# Reading an antibody interface one side chain at a time

The starting design is an antibody Fv that sits across loops and strands of the beta-barrel domain-containing protein from Setaria italica annotated as retrovirus-related Pol polyprotein from transposon TNT 1-94-like.

Target: DPNRGRFRCPIYFDSGATVHVVGDVWMLQGYQVLAEPWPIAVADGHPLVVVGIGSISQEGFMIPNVFHVQGLKMNLISVSQLDRGHGLFSGFHDGMCKVLKRGGDVVGGGFLLANGLYELSFLEVPETETGEEAGSTIQPM

Starting design: VH: EVKLEESGGGLVQPGGSLKLSCAASGFTVNSYSMSWVRQTPDKRLELVAATFSGDIPKYYPDSVKGRFTISRDRAKNTLYLQMSSLKSEDTAMYYCTRIQSLSNYALGYWGQGTLVTVSA VL: DIVMTQSQKFMSTSVGDRVTVTCKASQNVKNNLAWYQQKPGQSPKGLIYSATNRASGVPDRFIGSGSGTDFTLTISNVQSGDLAEYFCQQNFSTSRTFGAGTKLELK

Computed backbone of the complex, before any changes:
Amino acid sequence: DPNRGRFRCPIYFDSGATVHVVGDVWMLQGYQVLAEPWPIAVADGHPLVVVGIGSISQEGFMIPNVFHVQGLKMNLISVSQLDRGHGLFSGFHDGMCKVLKRGGDVVGGGFLLANGLYELSFLEVPETETGEEAGSTIQPM
Amino acid sequence: EVKLEESGGGLVQPGGSLKLSCAASGFTVNSYSMSWVRQTPDKRLELVAATFSGDIPKYYPDSVKGRFTISRDRAKNTLYLQMSSLKSEDTAMYYCTRIQSLSNYALGYWGQGTLVTVSA
Amino acid sequence: DIVMTQSQKFMSTSVGDRVTVTCKASQNVKNNLAWYQQKPGQSPKGLIYSATNRASGVPDRFIGSGSGTDFTLTISNVQSGDLAEYFCQQNFSTSRTFGAGTKLELK
Repeated sequence: DPNRGRFRCPIYFDSGATVHVVGDVWMLQGYQVLAEPWPIAVADGHPLVVVGIGSISQEGFMIPNVFHVQGLKMNLISVSQLDRGHGLFSGFHDGMCKVLKRGGDVVGGGFLLANGLYELSFLEVPETETGEEAGSTIQPM
Repeated sequence: EVKLEESGGGLVQPGGSLKLSCAASGFTVNSYSMSWVRQTPDKRLELVAATFSGDIPKYYPDSVKGRFTISRDRAKNTLYLQMSSLKSEDTAMYYCTRIQSLSNYALGYWGQGTLVTVSA
Repeated sequence: DIVMTQSQKFMSTSVGDRVTVTCKASQNVKNNLAWYQQKPGQSPKGLIYSATNRASGVPDRFIGSGSGTDFTLTISNVQSGDLAEYFCQQNFSTSRTFGAGTKLELK
């Protein structure tokens, strides 16, 4: 099975999603159950429930702060969450998408599919524990 | 180097309000789950507020729900705890904490704490 | 909610001994268990993550073990600097509840 250990569920890059979401718990590492499940409404009136949080950590992907939604059939990565949480730029051109660091380095990308959705091929969100936030004059302390 | 520095503790009367601050350096405050943990005089530890990526969802235990609000200021790289309707049982040392890593939710980083005393 | 029980509030020991601190969860938390050390006048400090993984700089005489509901922290060759209070915490649920603590003291 070519999809065995890689969990070949598509991951879509979405400008309309407010947070990163997945439907399958096994896509997430460092999984933590929400003590208070977060129900969300859907158009047909059947609510979906956010029940956990974790990280996507597999070949080509390192994406923190991903919510697990029971019953969700799609896996979505939020453009706005990447911007707000990590200052990452996103661009869409000629059937391709890219995710860039402030300095211009590409950290993610993907392609427009026939169904009109952009599928991510890779995305490695950088972890900035080193404190290399050069150029900022408003750092606390 | 990750550093957390709490401030804003003090003496307050029951029913009063207080806002705690936690200045963070070495990381971007919005990127990590952060929390406030208090230690009461009997040495018990209790998580009293936690954030995740962005502002939603937040976690509060029933003991403080509706009275405490956790928030972040991205420009100042600072975490806050707004406390209102304070009770004597809220007397504690309040610690600012951050998770160990983006994939490990144990509390790997702790500030030095700020003391809140609620007394008539 | 997940209750973490440390049944021994105090444990007496001598330098050089081996002690075992226990922690029991009210439900299966898998390996999502942390241990913290708190010396007098100091903030808690991460000691063991994911039940068995020592935090950076923690001596290998500190050994975490267990999974599911039953966890232990074993301190071999106890040093005077190990006389502190030890707390377990589950991070399986976002409530992240703590045990009540076990204070290690000299005989």

Numbering runs sequentially along each chain, and residues labelled heavy or light are the antibody's. All structures here are predictions, and the effects on binding are computed from their interfaces rather than measured.

Light CDR3 hydrogen-bonds along the target's Gln32 to Ala35. Heavy CDR2 covers target Leu34, Trp38, Ile53 and Phe67, while heavy CDR1 and CDR3 reach target Glu127. Each mutant is compared with the baseline, meaning the best design so far.

## 1. Light asparagine 91 to tyrosine

The asparagine, in CDR3, hydrogen-bonds through its backbone to target Gln32. Predicted binding improves, and this mutant becomes the baseline.

The tyrosine only grazes Gln32, but light Asn32 gains a hydrogen bond to target Tyr31's backbone and heavy Leu102 meets target His86, while heavy Tyr32 stops packing against target Glu127. The benefit may be indirect.

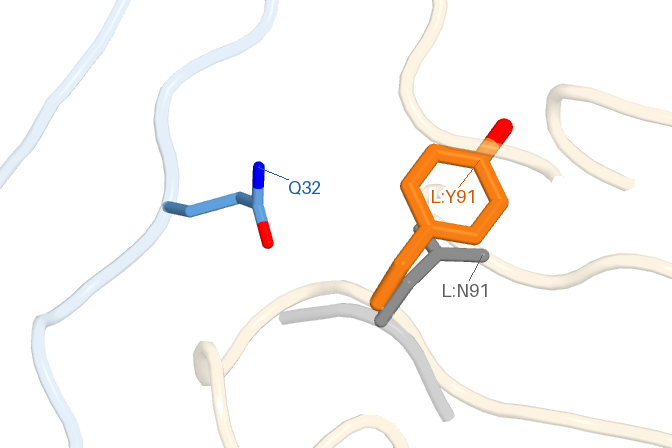
Light asparagine 91 to tyrosine beside target Gln32, with the old side chain gray, the new one orange and target residues blue. Dashes in these pictures mark polar contacts in a single prediction; the text counts only contacts that most of the models share.

## 2. Heavy threonine 28 to methionine

This CDR1 threonine has no consistent contact with the target. Predicted binding is essentially unchanged, so the baseline stays.

Methionine reaches target His86 and Thr128, and heavy Tyr32 settles back against target Glu127, but heavy Arg74 loses its hydrogen bond to target Arg84's backbone. These changes may cancel.

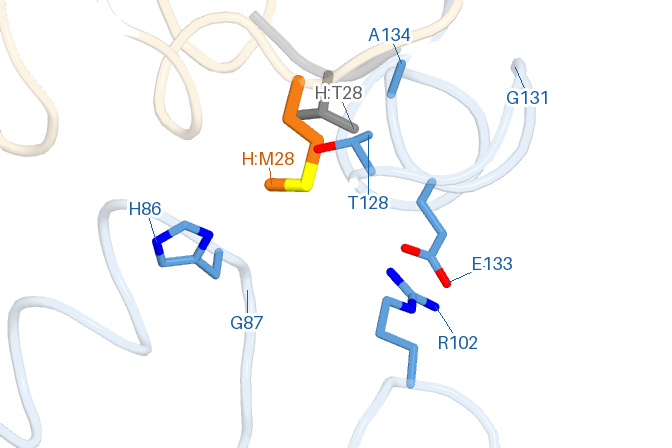
Heavy threonine 28 to methionine near target His86 and Thr128.

## 3. Light asparagine 32 to threonine

The CDR1 asparagine hydrogen-bonds to target Tyr31's backbone. The replacement brings a large predicted loss and is dropped.

The complex cannot be placed reliably. Threonine is polar too, but may be too short to make that bond.

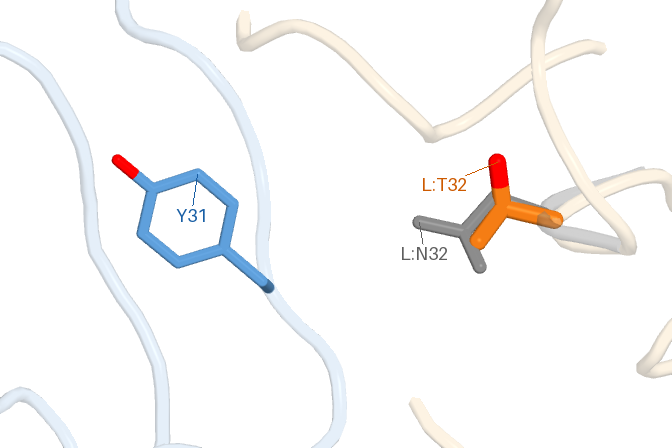
Light asparagine 32 to threonine, overlaid on the baseline pose by target Tyr31.

## 4. Heavy tyrosine 59 to threonine

This CDR2 ring rests against target Ala35. The mutant is predicted to bind worse and is set aside.

Threonine makes no lasting contact, and heavy Arg74 again loses its bond to target Arg84. Covering Ala35 probably takes a larger side chain.

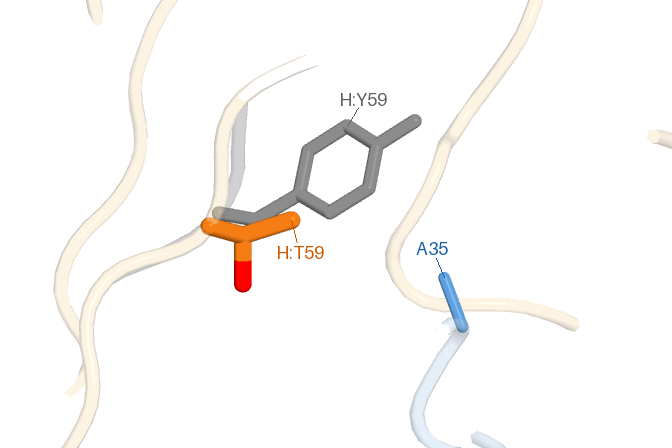
Heavy tyrosine 59 to threonine next to target Ala35.

## 5. Heavy phenylalanine 52 to isoleucine

The CDR2 phenylalanine lies against target Ile53. Predicted affinity rises, and the replacement joins the baseline.

Isoleucine keeps that contact as the pose shifts. Heavy Ser31 trades a backbone bond with target Gly85 for one with target Asn65, which heavy Tyr105 stops bonding to. Heavy Ser53 reaches target Phe67, and heavy Tyr59 reaches target Glu36. A more compact hydrophobic side chain may let the loop seat better.

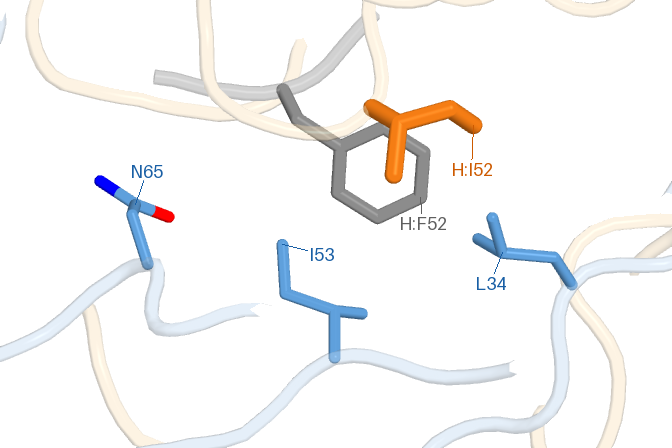
Heavy phenylalanine 52 to isoleucine among target Leu34, Ile53 and Asn65.

## 6. Heavy arginine 98 to isoleucine

This CDR3 arginine began in a salt bridge with target Glu129 but now only brushes it. Predicted affinity falls sharply, so arginine stays.

No dependable pose emerges. So faint a contact hardly explains this; the arginine may support the loop or offset the acidic target surface nearby.

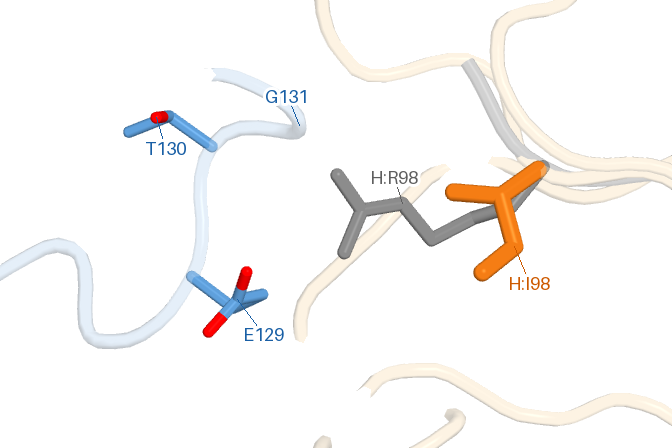
Heavy arginine 98 to isoleucine, overlaid on the baseline pose near target Glu129 and Thr130.

## 7. Light serine 93 to isoleucine

The CDR3 serine skims target Gln32, Val33 and Ala35. This mutant is expected to be a much weaker binder and is discarded.

Isoleucine contacts Gln32, but in a different pose. Its bulk probably disturbs the backbone pairing that light Phe92 and Thr94 make with target Val33.

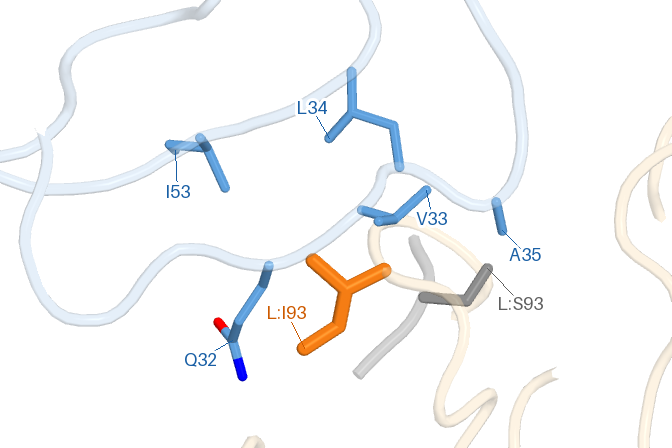
Light serine 93 to isoleucine alongside target Gln32 to Ala35.

## 8. Heavy proline 57 to phenylalanine

The CDR2 proline nestles against target Trp38 and Phe67. Predicted binding is greatly reduced, and proline is kept.

The modelled placement becomes unreliable. Phenylalanine might suit aromatic neighbours chemically, but it needs more room and gives up proline's backbone rigidity.

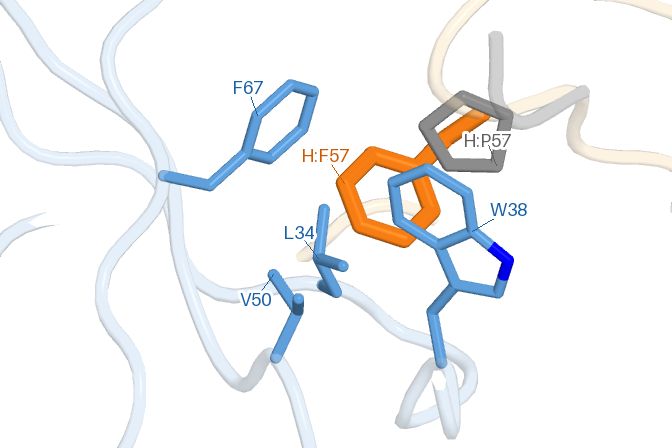
Heavy proline 57 to phenylalanine, overlaid on the baseline pose by target Trp38 and Phe67.

## 9. Heavy serine 101 to threonine

This CDR3 serine makes glancing contact with target Glu127. The result is a steep predicted loss, leaving the baseline as it is.

There is no trustworthy pose to inspect. The old contact explains little, though an extra methyl group could crowd the loop.

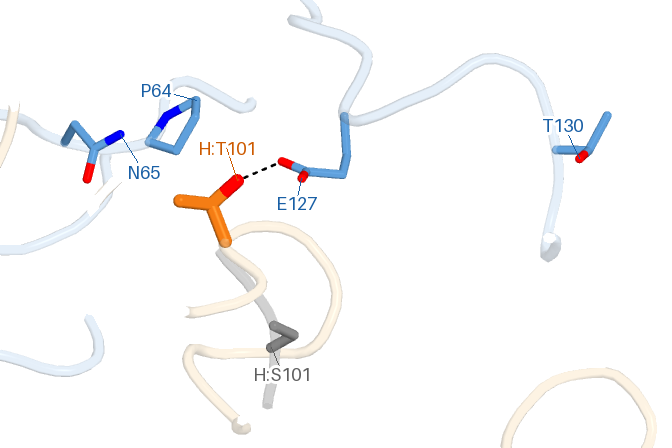
Heavy serine 101 to threonine near target Pro64, Asn65 and Glu127.

## 10. Heavy tyrosine 32 to phenylalanine

The CDR1 tyrosine both hydrogen-bonds to and lies against target Glu127. Predicted affinity holds about level, and the replacement is not adopted.

Phenylalanine keeps the packing without the bond, suggesting the hydroxyl is dispensable. Elsewhere, heavy Arg74 leans on target Arg84, and light Arg96 loses a hydrogen bond to target Gln32.

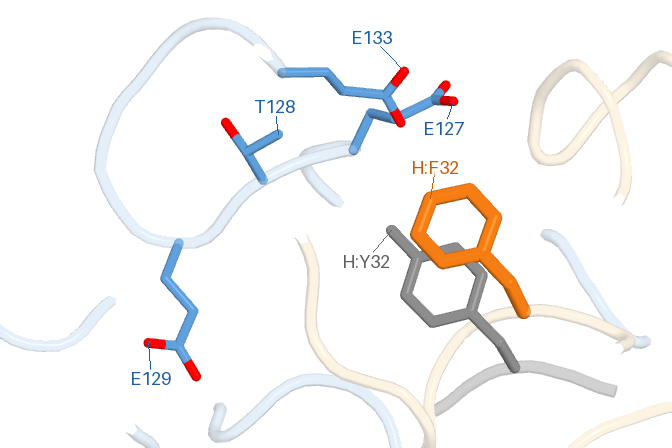
Heavy tyrosine 32 to phenylalanine beside target Glu127 and Glu129.

## 11. Heavy serine 53 to glutamate

This CDR2 serine sits against target Asn65 and Phe67, with a backbone hydrogen bond to Asn65. The mutant is predicted to bind far worse and is not kept.

Its position on the target is uncertain. A longer, charged side chain probably fits poorly in this partly hydrophobic spot.

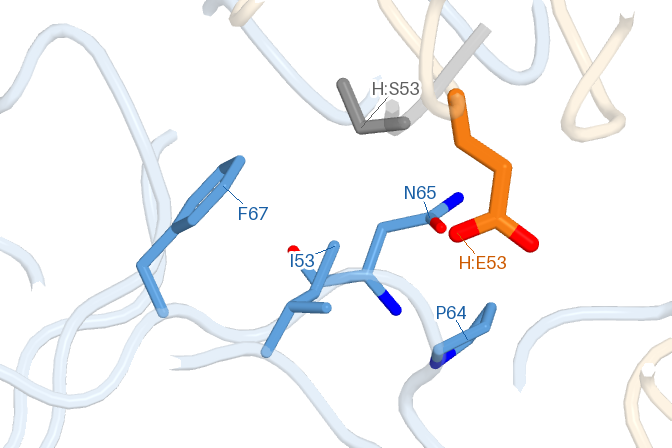
Heavy serine 53 to glutamate, overlaid on the baseline pose by target Asn65 and Phe67.

## 12. Heavy serine 53 to tyrosine

The same serine starts from the same contacts with target Asn65 and Phe67. Predicted binding is reduced, though less severely, and serine remains.

Tyrosine touches both and reaches target Gln81, but the backbone bond disappears, as does light Arg96's bond to target Gln32. Both replacements suggest this site prefers something small.

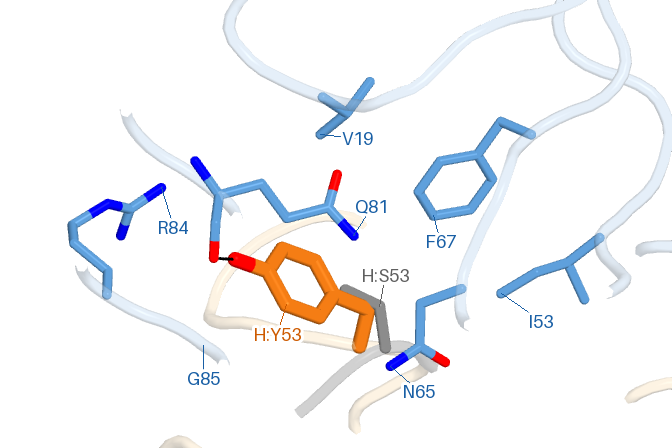
Heavy serine 53 to tyrosine among target Asn65, Phe67 and Gln81.

## 13. Heavy leucine 102 to tryptophan

The CDR3 leucine contacts target Pro64 and Glu127, and its backbone hydrogen-bonds to target Ser55 and Glu127. The mutant is expected to be a stronger binder and becomes the baseline.

Tryptophan spreads across target Met62, Pro64, His86, Pro126 and Glu127, and heavy Asn30 meets target Gly85. Covering this broad, largely nonpolar patch apparently outweighs losing those backbone bonds and heavy Tyr32's bond to Glu127.

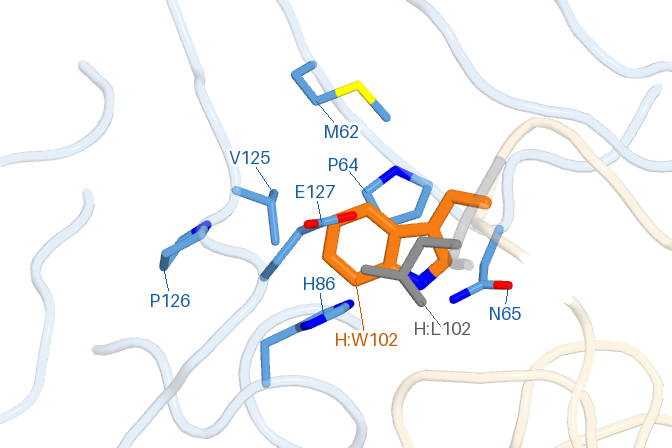
Heavy leucine 102 to tryptophan among target Met62, Pro64, His86, Pro126 and Glu127.

## 14. Heavy isoleucine 52 to leucine

The isoleucine rests on target Ile53. Predicted affinity drops a long way, so isoleucine is retained.

Leucine touches target Ile53 and Phe67, but the pose shifts. Heavy Trp102 gains a backbone bond to target Ser55, while heavy Ser53 loses its bond to target Asn65 and its contact with Phe67, and heavy Asp55 loses a salt bridge to target Arg84. Shape seems decisive: of the hydrophobic residues tried here, only isoleucine branches next to the backbone.

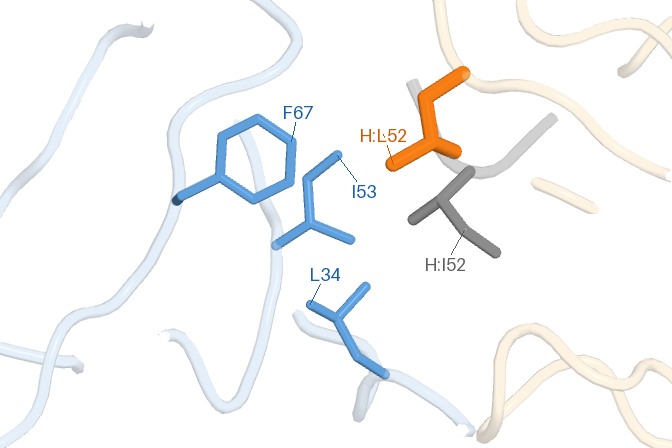
Heavy isoleucine 52 to leucine near target Leu34, Ile53 and Phe67.

## 15. Heavy tyrosine 105 to leucine

This CDR3 tyrosine lies against target Gln32 and Ile53. Predicted binding hardly moves, and the baseline stands.

Leucine keeps Gln32 and exchanges Ile53 for target Gly30, so an aromatic ring appears optional here.

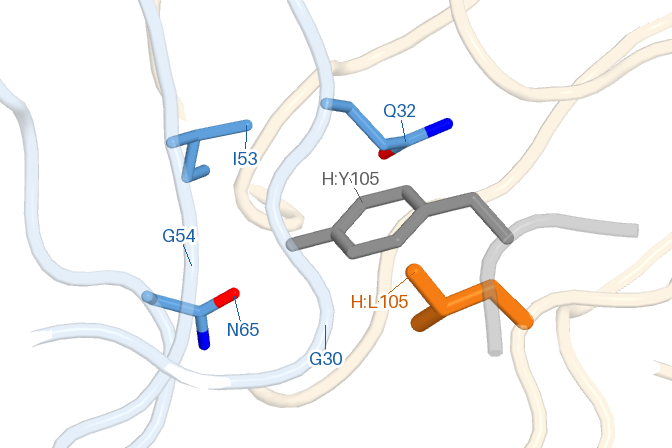
Heavy tyrosine 105 to leucine near target Gly30, Gln32 and Ile53.

## 16. Heavy serine 103 to glycine

The CDR3 serine lightly touches target Gly30 and Ser55. A large predicted loss follows, and serine stays.

Glycine has no persistent contact, and the pose moves. Heavy Asn30 leaves target Gly85, heavy Tyr105 leaves target Ile53, and heavy Ser53 loses its bond to target Asn65. Added flexibility may unsettle the loop.

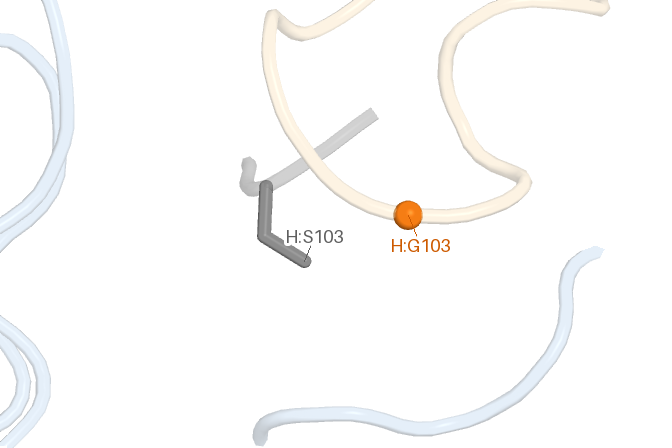
Heavy serine 103 to glycine, with the baseline antibody overlaid on the mutant's pose.

## What the predictions favor

The best design combines light Tyr91, heavy Ile52 and heavy Trp102. It has a confidently modelled interface and is predicted to bind far better than the start.

Final design: VH: EVKLEESGGGLVQPGGSLKLSCAASGFTVNSYSMSWVRQTPDKRLELVAATISGDIPKYYPDSVKGRFTISRDRAKNTLYLQMSSLKSEDTAMYYCTRIQSWSNYALGYWGQGTLVTVSA VL: DIVMTQSQKFMSTSVGDRVTVTCKASQNVKNNLAWYQQKPGQSPKGLIYSATNRASGVPDRFIGSGSGTDFTLTISNVQSGDLAEYFCQQYFSTSRTFGAGTKLELK

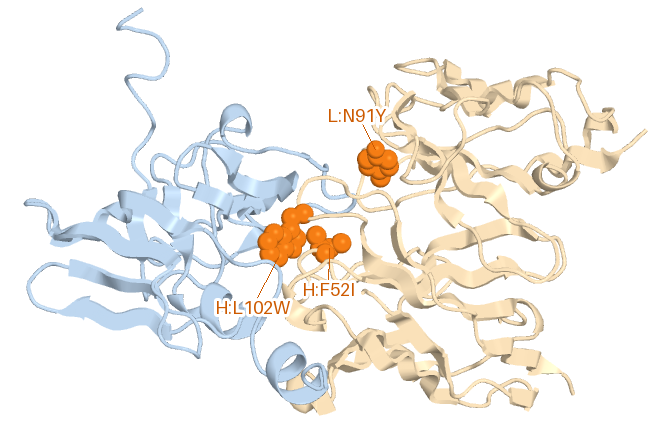
The final complex, with the target pale blue, the antibody pale orange and the replaced side chains as orange spheres.

The predictions favor nonpolar side chains shaped to each patch: tryptophan at heavy 102 over target Met62, Pro64 and Pro126, isoleucine at heavy 52 against target Ile53, proline at heavy 57 against target Trp38 and Phe67, and a large residue at heavy 59 over target Ala35. Tyrosine is preferred to asparagine at light 91.

Polar contacts hold the modelled edges. Light Tyr91, Phe92, Thr94 and Arg96 bond along target Gln32 to Ala35, heavy Ser31 and Ser53 bond to target Asn65, and heavy Asp55 and Lys65 form salt bridges with target Arg84 and Glu36, respectively. Light Asn32 and heavy Arg98 are worth keeping too.

Heavy 28, 32 and 105 tolerate the replacements tried. The predictions argue against enlarging the serines at light 93, heavy 53 and heavy 101, putting glycine at heavy 103, or treating leucine as interchangeable with isoleucine at heavy 52.